User: The target is a DUF2188 domain-containing protein from an unclassified Okeania, and the binder is an antibody Fv.

Target sequence: MSDPNYIKKQAIRMQSAQHPKAKEDAGWRILSNADEPGLSDDGTLTQKQMQKAESIAREALKDA

Starting design: VH: EVQLVQSGAEVKKPGESLKISCKGSGYTSRRLLFGWVRQMPGKGLEWMGIIYLSDSDTRYSPSFQGQVTISADKSITTAYLQWSSLKASDTAMYYCARVVNLGGEYLAYWGQGTLVTVSS VL: DIVMTQTPLSSPVTLGQPASISCRSSQSLVSKAGNNYLSWLQQRPGQPPRLLIYKASNRFSGVPDRFSGSGAGTDFTLKISRVEAEDVGVYYCMQSTNGPPTFGGGTKVEIK

Predicted structure:
Amino acid sequence: MSDPNYIKKQAIRMQSAQHPKAKEDAGWRILSNADEPGLSDDGTLTQKQMQKAESIAREALKDA
Amino acid sequence: EVQLVQSGAEVKKPGESLKISCKGSGYTSRRLLFGWVRQMPGKGLEWMGIIYLSDSDTRYSPSFQGQVTISADKSITTAYLQWSSLKASDTAMYYCARVVNLGGEYLAYWGQGTLVTVSS
Amino acid sequence: DIVMTQTPLSSPVTLGQPASISCRSSQSLVSKAGNNYLSWLQQRPGQPPRLLIYKASNRFSGVPDRFSGSGAGTDFTLKISRVEAEDVGVYYCMQSTNGPPTFGGGTKVEIK
Repeated sequence: MSDPNYIKKQAIRMQSAQHPKAKEDAGWRILSNADEPGLSDDGTLTQKQMQKAESIAREALKDA
Repeated sequence: EVQLVQSGAEVKKPGESLKISCKGSGYTSRRLLFGWVRQMPGKGLEWMGIIYLSDSDTRYSPSFQGQVTISADKSITTAYLQWSSLKASDTAMYYCARVVNLGGEYLAYWGQGTLVTVSS
Repeated sequence: DIVMTQTPLSSPVTLGQPASISCRSSQSLVSKAGNNYLSWLQQRPGQPPRLLIYKASNRFSGVPDRFSGSGAGTDFTLKISRVEAEDVGVYYCMQSTNGPPTFGGGTKVEIK
């Protein structure tokens, strides 16, 4: 599912996160809304998944 | 194993406020996501919105934005749905569901429903 | 919003015979990764809905193998290979691909 407004909201949260878990939660929500396969409710993001979330976040904020 | 228990049926008058609850038990996750679904009498299902319990991050259906408030208390694994001023057209069954990501978001586990009746 | 159209509205079926329910979406439900974000729910009389099928064809935990889902893009089917008395109820398709999730209008399965 793609919801650009929700992804942008999570991108802002990811950039302002003070704690690694909060940053990871925002990243997970970005990937979930960007149709990323292989996400788990119980899992942490892999390094590759986290890098992908950061890339999507940068793209979402580039036009702001 | 995952269970969602909703608060009991409500009979209300137009203009009254109401807050109903959905308590989860069993398996928990820091990505715990609850949704609310309306079913008007004799009608189908309508997605109202979802909330992450961990930080109360909320997403509403456009049809329900500003009409209801979805909130949570993570300390007791509970989501809430509330109205500031009920209308007769709010008469419906309200279900909570646990939203699970299985490659997309799906309403995997459901509460028993809370019947809300609003009549003068 | 994506409109989900179900047919038939009612499906009376002889016990032990197959049932087939169609769901069509106003837009493609296929993701960039090739997944179809379509689910099927069952609502037995007087009960909450229950998830049967996710990603068009995957059975959820505890769902009997007589239920199967198929289809892609805009055209999806739920099949019950041998209808049992406990299968009476209303079946809904639901998309979770884009915008707010939306449901089909439901198909009532009943024993004739």

How does this design sit on the target?

Reply: All structures and outcomes here are computed, and none has been measured. Numbering is sequential along each chain.

In heavy-chain CDR-H1, R30 and R31 pair with the target's acidic E24/D25 patch, while Y27 and S29 reach the target loop at D41 and D42. In CDR-H2, D55 and D57 face basic target residues, including R13 and R29. Heavy-chain Y52 and N101 rest against target W28, and light-chain S31 and Y37 against target D35. This design is the reference until a variant outranks it.

User: What does heavy-chain V100N do in trial 1?

Reply: Predicted affinity falls. V100, in CDR-H3, only grazes target D41, yet the asparagine variant cannot be placed reliably on the target. So faint a contact does not explain the loss.

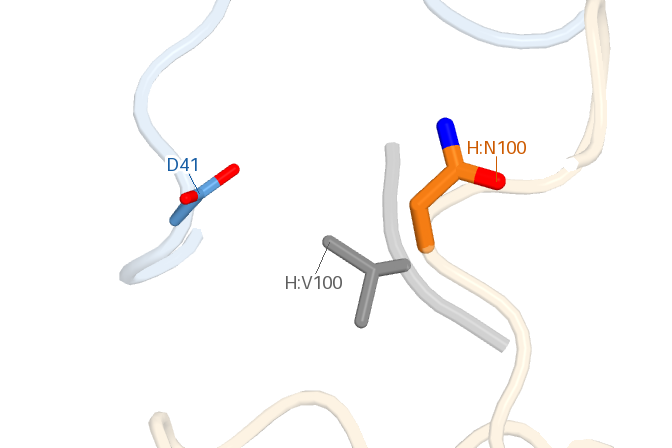
Heavy-chain V100N beside target D41, with the old side chain gray, the new one orange and target residues blue. Here and below, any dashes link polar atoms that lie close in one sampled model; the text goes by what most predictions agree on, which may be fewer bonds.

User: And light-chain N98Q in trial 2?

Reply: It ranks higher and becomes the reference. Either amide at this CDR-L3 position merely brushes target M1 and S2, but light-chain P101 now settles against M1. The benefit may therefore come indirectly, through how the loop sits.

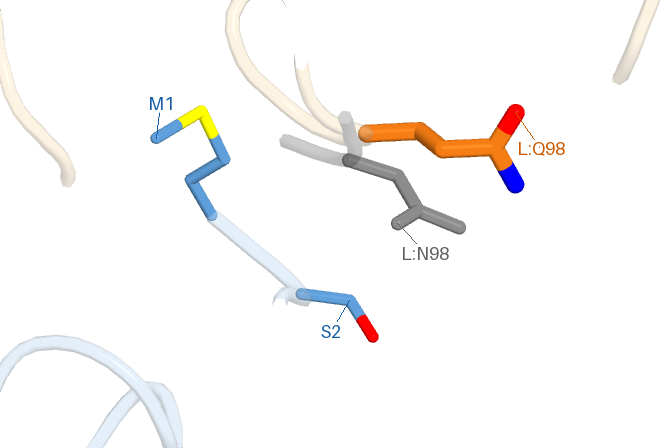
Light-chain N98Q near target M1 and S2.

User: How does trial 3, heavy-chain S29R, fare?

Reply: Predicted binding is essentially unchanged, so serine stays. Its hydrogen bond to the backbone of target D41 gives way to arginine lying against D42, apparently an even trade. No salt bridge forms, despite the acidic neighbours.

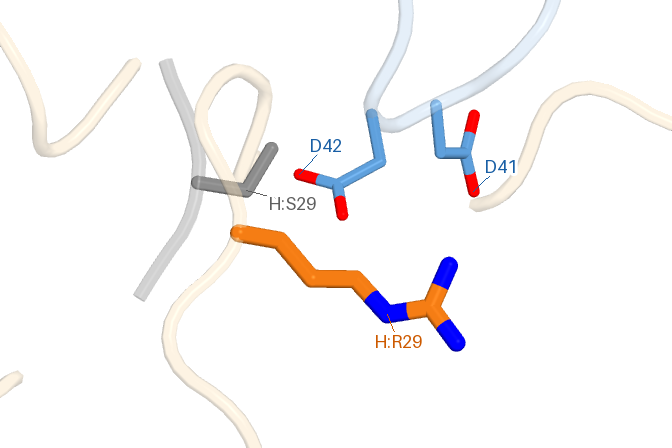
Heavy-chain S29R with target D41 and D42.

User: What about light-chain T97I in trial 4?

Reply: It ranks level with the reference and is not kept. Both residues hydrogen-bond to target S2 backbone to backbone, which probably makes the side chain less important.

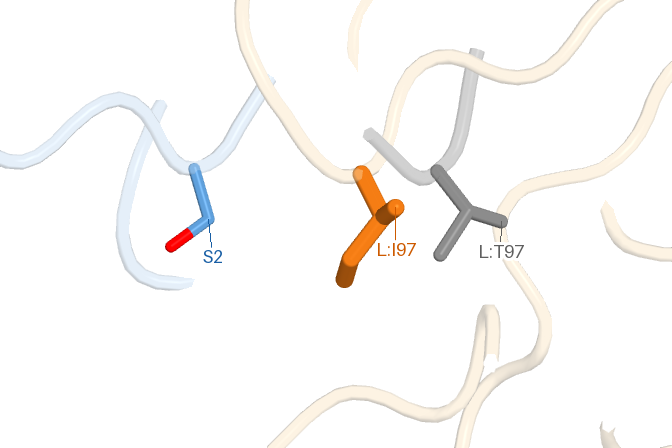
Light-chain T97I next to target S2.

User: Trial 5 is heavy-chain D57S. What happens?

Reply: Predicted affinity falls sharply. D57 forms salt bridges with target K9, R13 and R29 and hydrogen-bonds to Y6 and Q10. With serine, no dependable binding arrangement emerges. A short, neutral side chain presumably cannot replace a carboxylate amid so much positive charge.

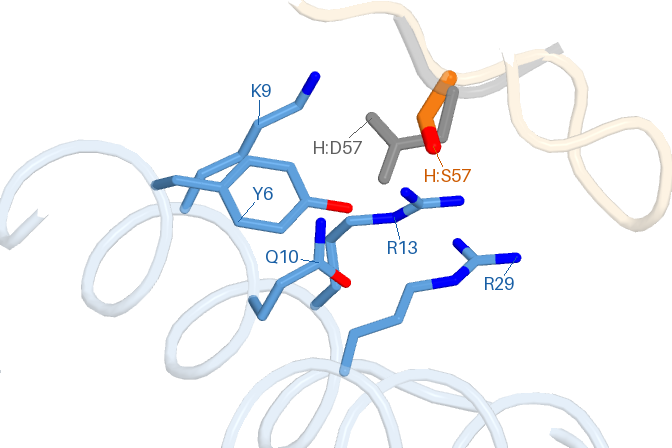
Heavy-chain D57S laid onto the reference pose, with target Y6, K9, Q10, R13 and R29.

User: What comes of heavy-chain R30N in trial 6?

Reply: The variant ranks far lower. R30 forms salt bridges with target E24 and D25 while lying against K21, despite their like charges. The asparagine variant's placement is uncertain, plausibly because it lacks the reach and charge to engage those acids.

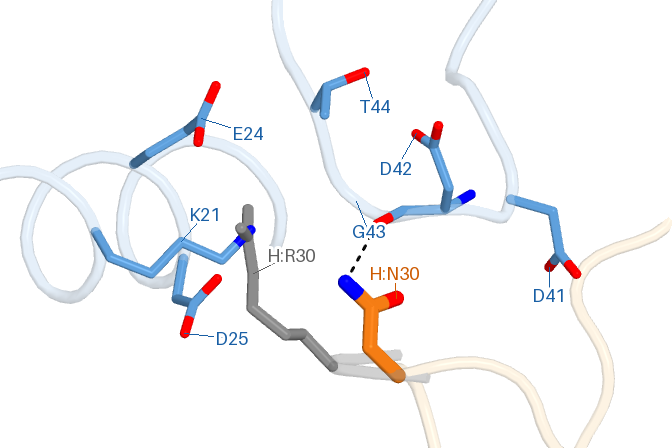
Heavy-chain R30N with target K21, E24, D25 and the loop from D41 to T44.

User: And its neighbour in trial 7, heavy-chain R31Y?

Reply: Predicted binding is greatly reduced. Although close to the positive target R29, R31 pairs with D25, leans on W28 and hydrogen-bonds to the G43 backbone. The tyrosine variant has no trustworthy pose, so the lost charge pairing is only a likely cause.

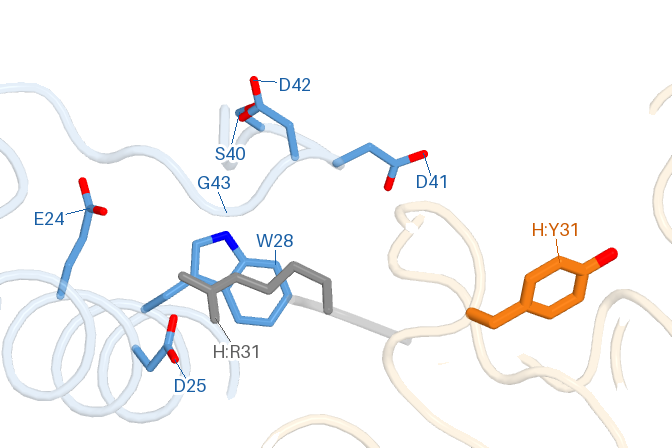
Heavy-chain R31Y laid onto the reference pose, near target E24, D25, W28 and G43.

User: What does light-chain G99F do in trial 8?

Reply: The modelled interface improves greatly, and the change joins N98Q in the reference. Glycine hardly meets target M1 and S2, whereas phenylalanine nestles against M1 and D3 and makes a backbone-to-backbone hydrogen bond with S2. The ring probably gives the target's N-terminus a surface to settle on.

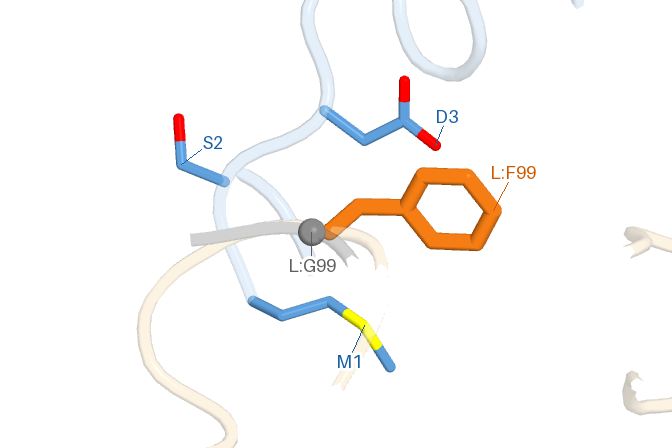
Light-chain G99F with target M1, S2 and D3.

User: How about heavy-chain S54Y in trial 9?

Reply: This one ranks lower. Serine hydrogen-bonds to target R29, while tyrosine finds no lasting partner, and heavy-chain R59 loses its hydrogen bond to target N33. The ring may carry the hydroxyl too far out to serve R29.

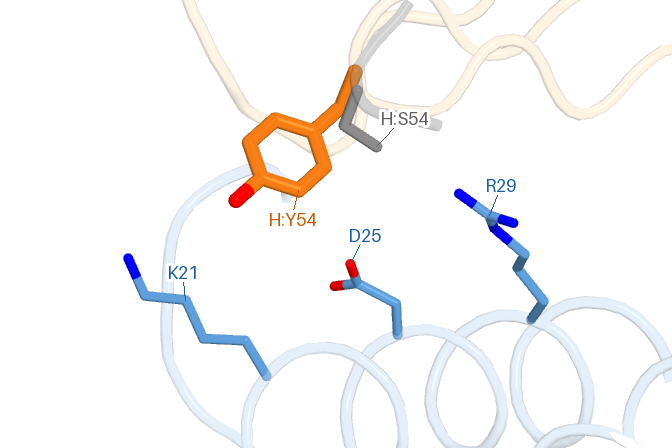
Heavy-chain S54Y near target K21, D25 and R29.

User: Trial 10 makes heavy-chain R59L. What is the result?

Reply: The modelled interface deteriorates badly. Leucine keeps the contact with target Y6 but loses arginine's salt bridge to D3 and hydrogen bond to N33. CDR-H1 contacts shift too, with gains around target G43 but no salt bridge from heavy-chain R31 to target D25. Nonpolar contact alone seems insufficient at position 59.

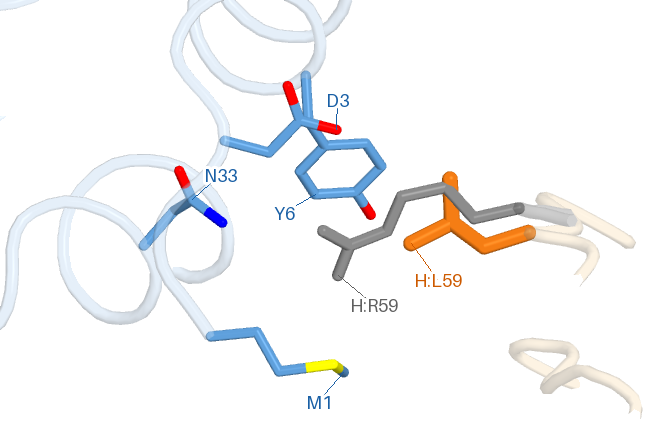
Heavy-chain R59L with target M1, D3, Y6 and N33.

User: What follows from light-chain Y37H in trial 11?

Reply: Predicted affinity rises, making this the reference. Both rings touch and hydrogen-bond to target D35, so the difference may lie in their CDR-L1 neighbours. Light-chain S31 gains contact with D35 and light-chain N35 hydrogen-bonds to it, although hydrogen bonds from the light-chain A33 backbone to D35 and from heavy-chain R59 to target N33 disappear. The smaller ring perhaps lets the loop close around the aspartate.

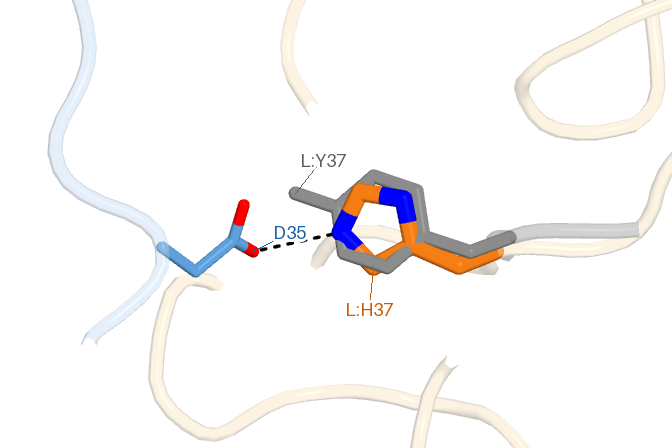
Light-chain Y37H beside target D35.

User: And light-chain T97S in trial 12?

Reply: Predicted affinity holds about steady, and threonine stays. The backbone hydrogen bond with target S2 survives, as it does with isoleucine, again suggesting that the main chain does the work.

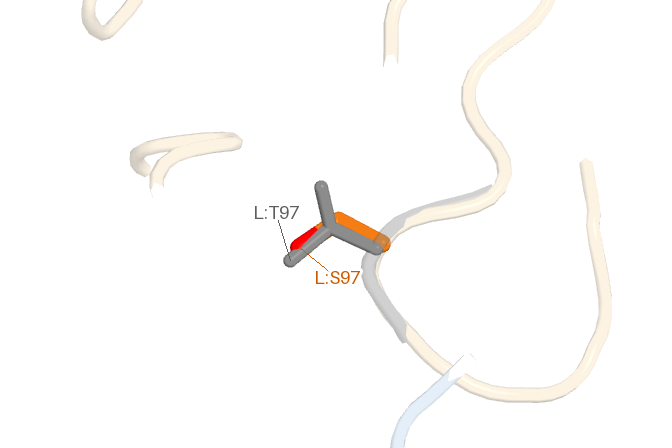
Light-chain T97S, with no target residue close enough to draw.

User: Trial 13 applies heavy-chain R31Y to the current reference. How does it rank?

Reply: It ranks lower. Here arginine forms salt bridges with target E24 and D25 and hydrogen-bonds to the G43 backbone. Tyrosine hydrogen-bonds to D25 and lies against W28, D42 and G43, while heavy-chain Y27 and R30 lose hydrogen bonds to target D42 and K21, respectively. Together with trial 7, this suggests that an aromatic ring cannot make up for the positive charge.

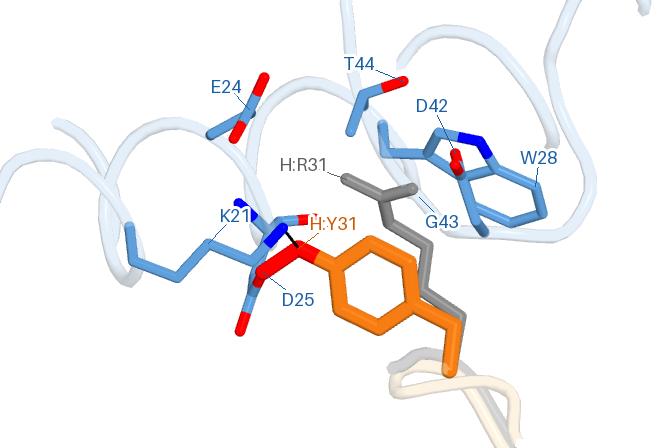
Heavy-chain R31Y among target E24, D25, W28, D42 and G43.

User: What does heavy-chain V100N do on this reference, in trial 14?

Reply: Predicted binding is reduced. Valine skims target D41, and asparagine has no consistent target contact. Heavy-chain R31 and L102 gain some contact, but heavy-chain Y27, R30 and E105 lose hydrogen bonds to the target. Valine may support the shape of the binding loops, which would also fit trial 1.

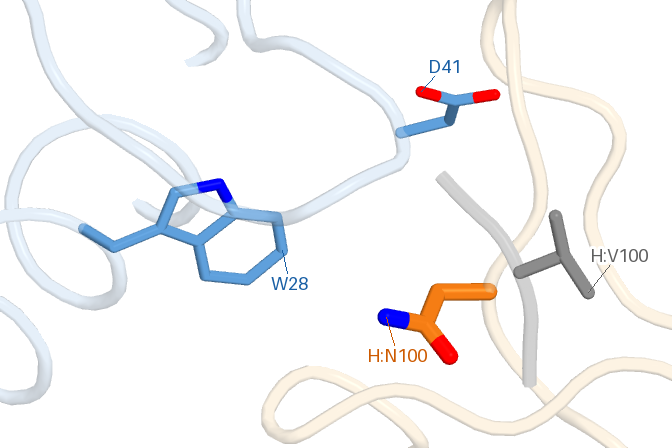
Heavy-chain V100N near target W28 and D41.

User: How does light-chain A33Y fare in trial 15?

Reply: It ranks about the same, so alanine remains. Tyrosine keeps alanine's contact with target D35, extends against E36 and hydrogen-bonds to E36 and K52. The contacts do not explain why these additions bring no advantage.

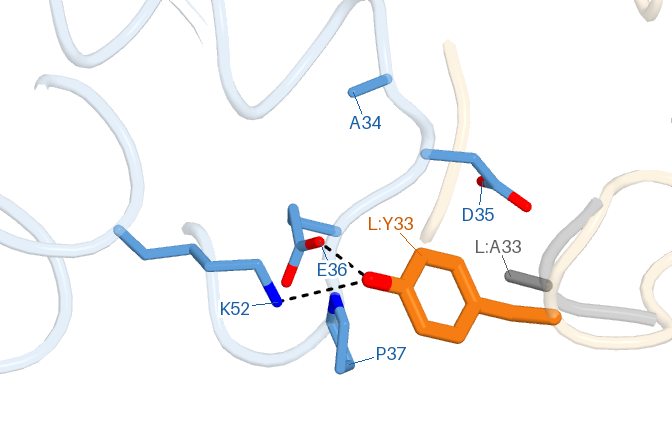
Light-chain A33Y with target D35, E36 and K52.

User: What about heavy-chain S29T in trial 16?

Reply: Predicted binding is unchanged, and so is the reference. Threonine rests against target D41 and D42 in place of serine's hydrogen bond to the D41 backbone, and heavy-chain Y27 loses its hydrogen bond to D42. As with arginine here, gains and losses seem to cancel.

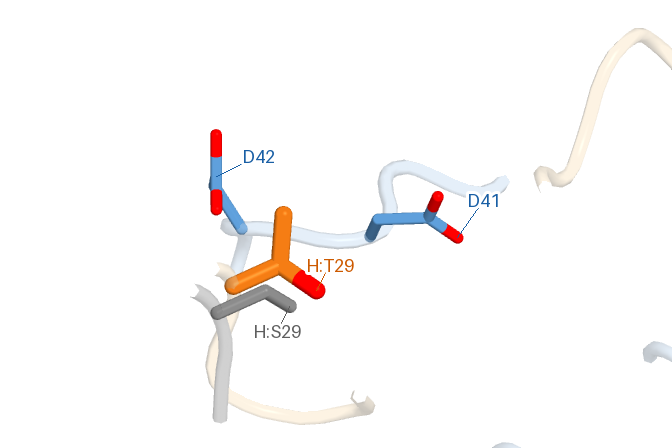
Heavy-chain S29T beside target D41 and D42.

User: And heavy-chain Y52D in trial 17?

Reply: Predicted affinity falls steeply. Tyrosine lies against target R29, and aspartate forms a salt bridge with it instead. Meanwhile heavy-chain R31 ends up near the like-charged R29, heavy-chain R30 loses its salt bridge to target E24, and CDR-H1 hydrogen bonds to target K21 and D42 vanish. The ring probably provides a fit that the new charge pair cannot replace.

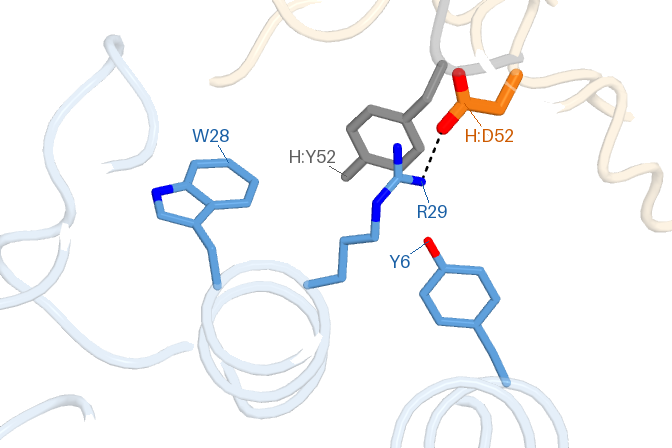
Heavy-chain Y52D with target Y6, W28 and R29.

User: Which design ranks highest overall?

Reply: The one carrying light-chain N98Q, G99F and Y37H, with the heavy chain unaltered. It ranks far higher than the start, and its interface is predicted with confidence.

Its sequence: VH: EVQLVQSGAEVKKPGESLKISCKGSGYTSRRLLFGWVRQMPGKGLEWMGIIYLSDSDTRYSPSFQGQVTISADKSITTAYLQWSSLKASDTAMYYCARVVNLGGEYLAYWGQGTLVTVSS VL: DIVMTQTPLSSPVTLGQPASISCRSSQSLVSKAGNNHLSWLQQRPGQPPRLLIYKASNRFSGVPDRFSGSGAGTDFTLKISRVEAEDVGVYYCMQSTQFPPTFGGGTKVEIK

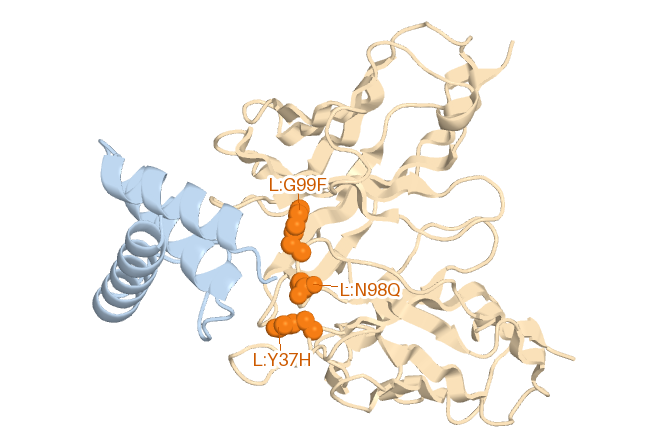
The whole final complex, with the target pale blue, the binder pale orange and the side chains that differ from the start as orange spheres.

User: What does this target want from a binder?

Reply: The predictions favor complementary charges on the heavy chain: arginines at 30 and 31 for target E24 and D25, arginine at 59 for target D3, and aspartate at 57 for target K9, R13 and R29. Beside target R29 they prefer the ring of heavy-chain Y52 and the small, polar heavy-chain S54. Nonpolar valine is preferred to asparagine at heavy-chain 100, despite little target contact.

On the light chain, they favor glutamine at 98 and aromatic phenylalanine at 99 by the target's N-terminus, and histidine at 37 among the hydrogen-bond donors around target D35. Heavy-chain 29 and light-chain 33 and 97 tolerate the changes tried, without benefit.

They argue against neutralizing those charged heavy-chain positions, putting a bulky ring at heavy-chain 54, or trading heavy-chain Y52 for an acid, even one that makes a salt bridge.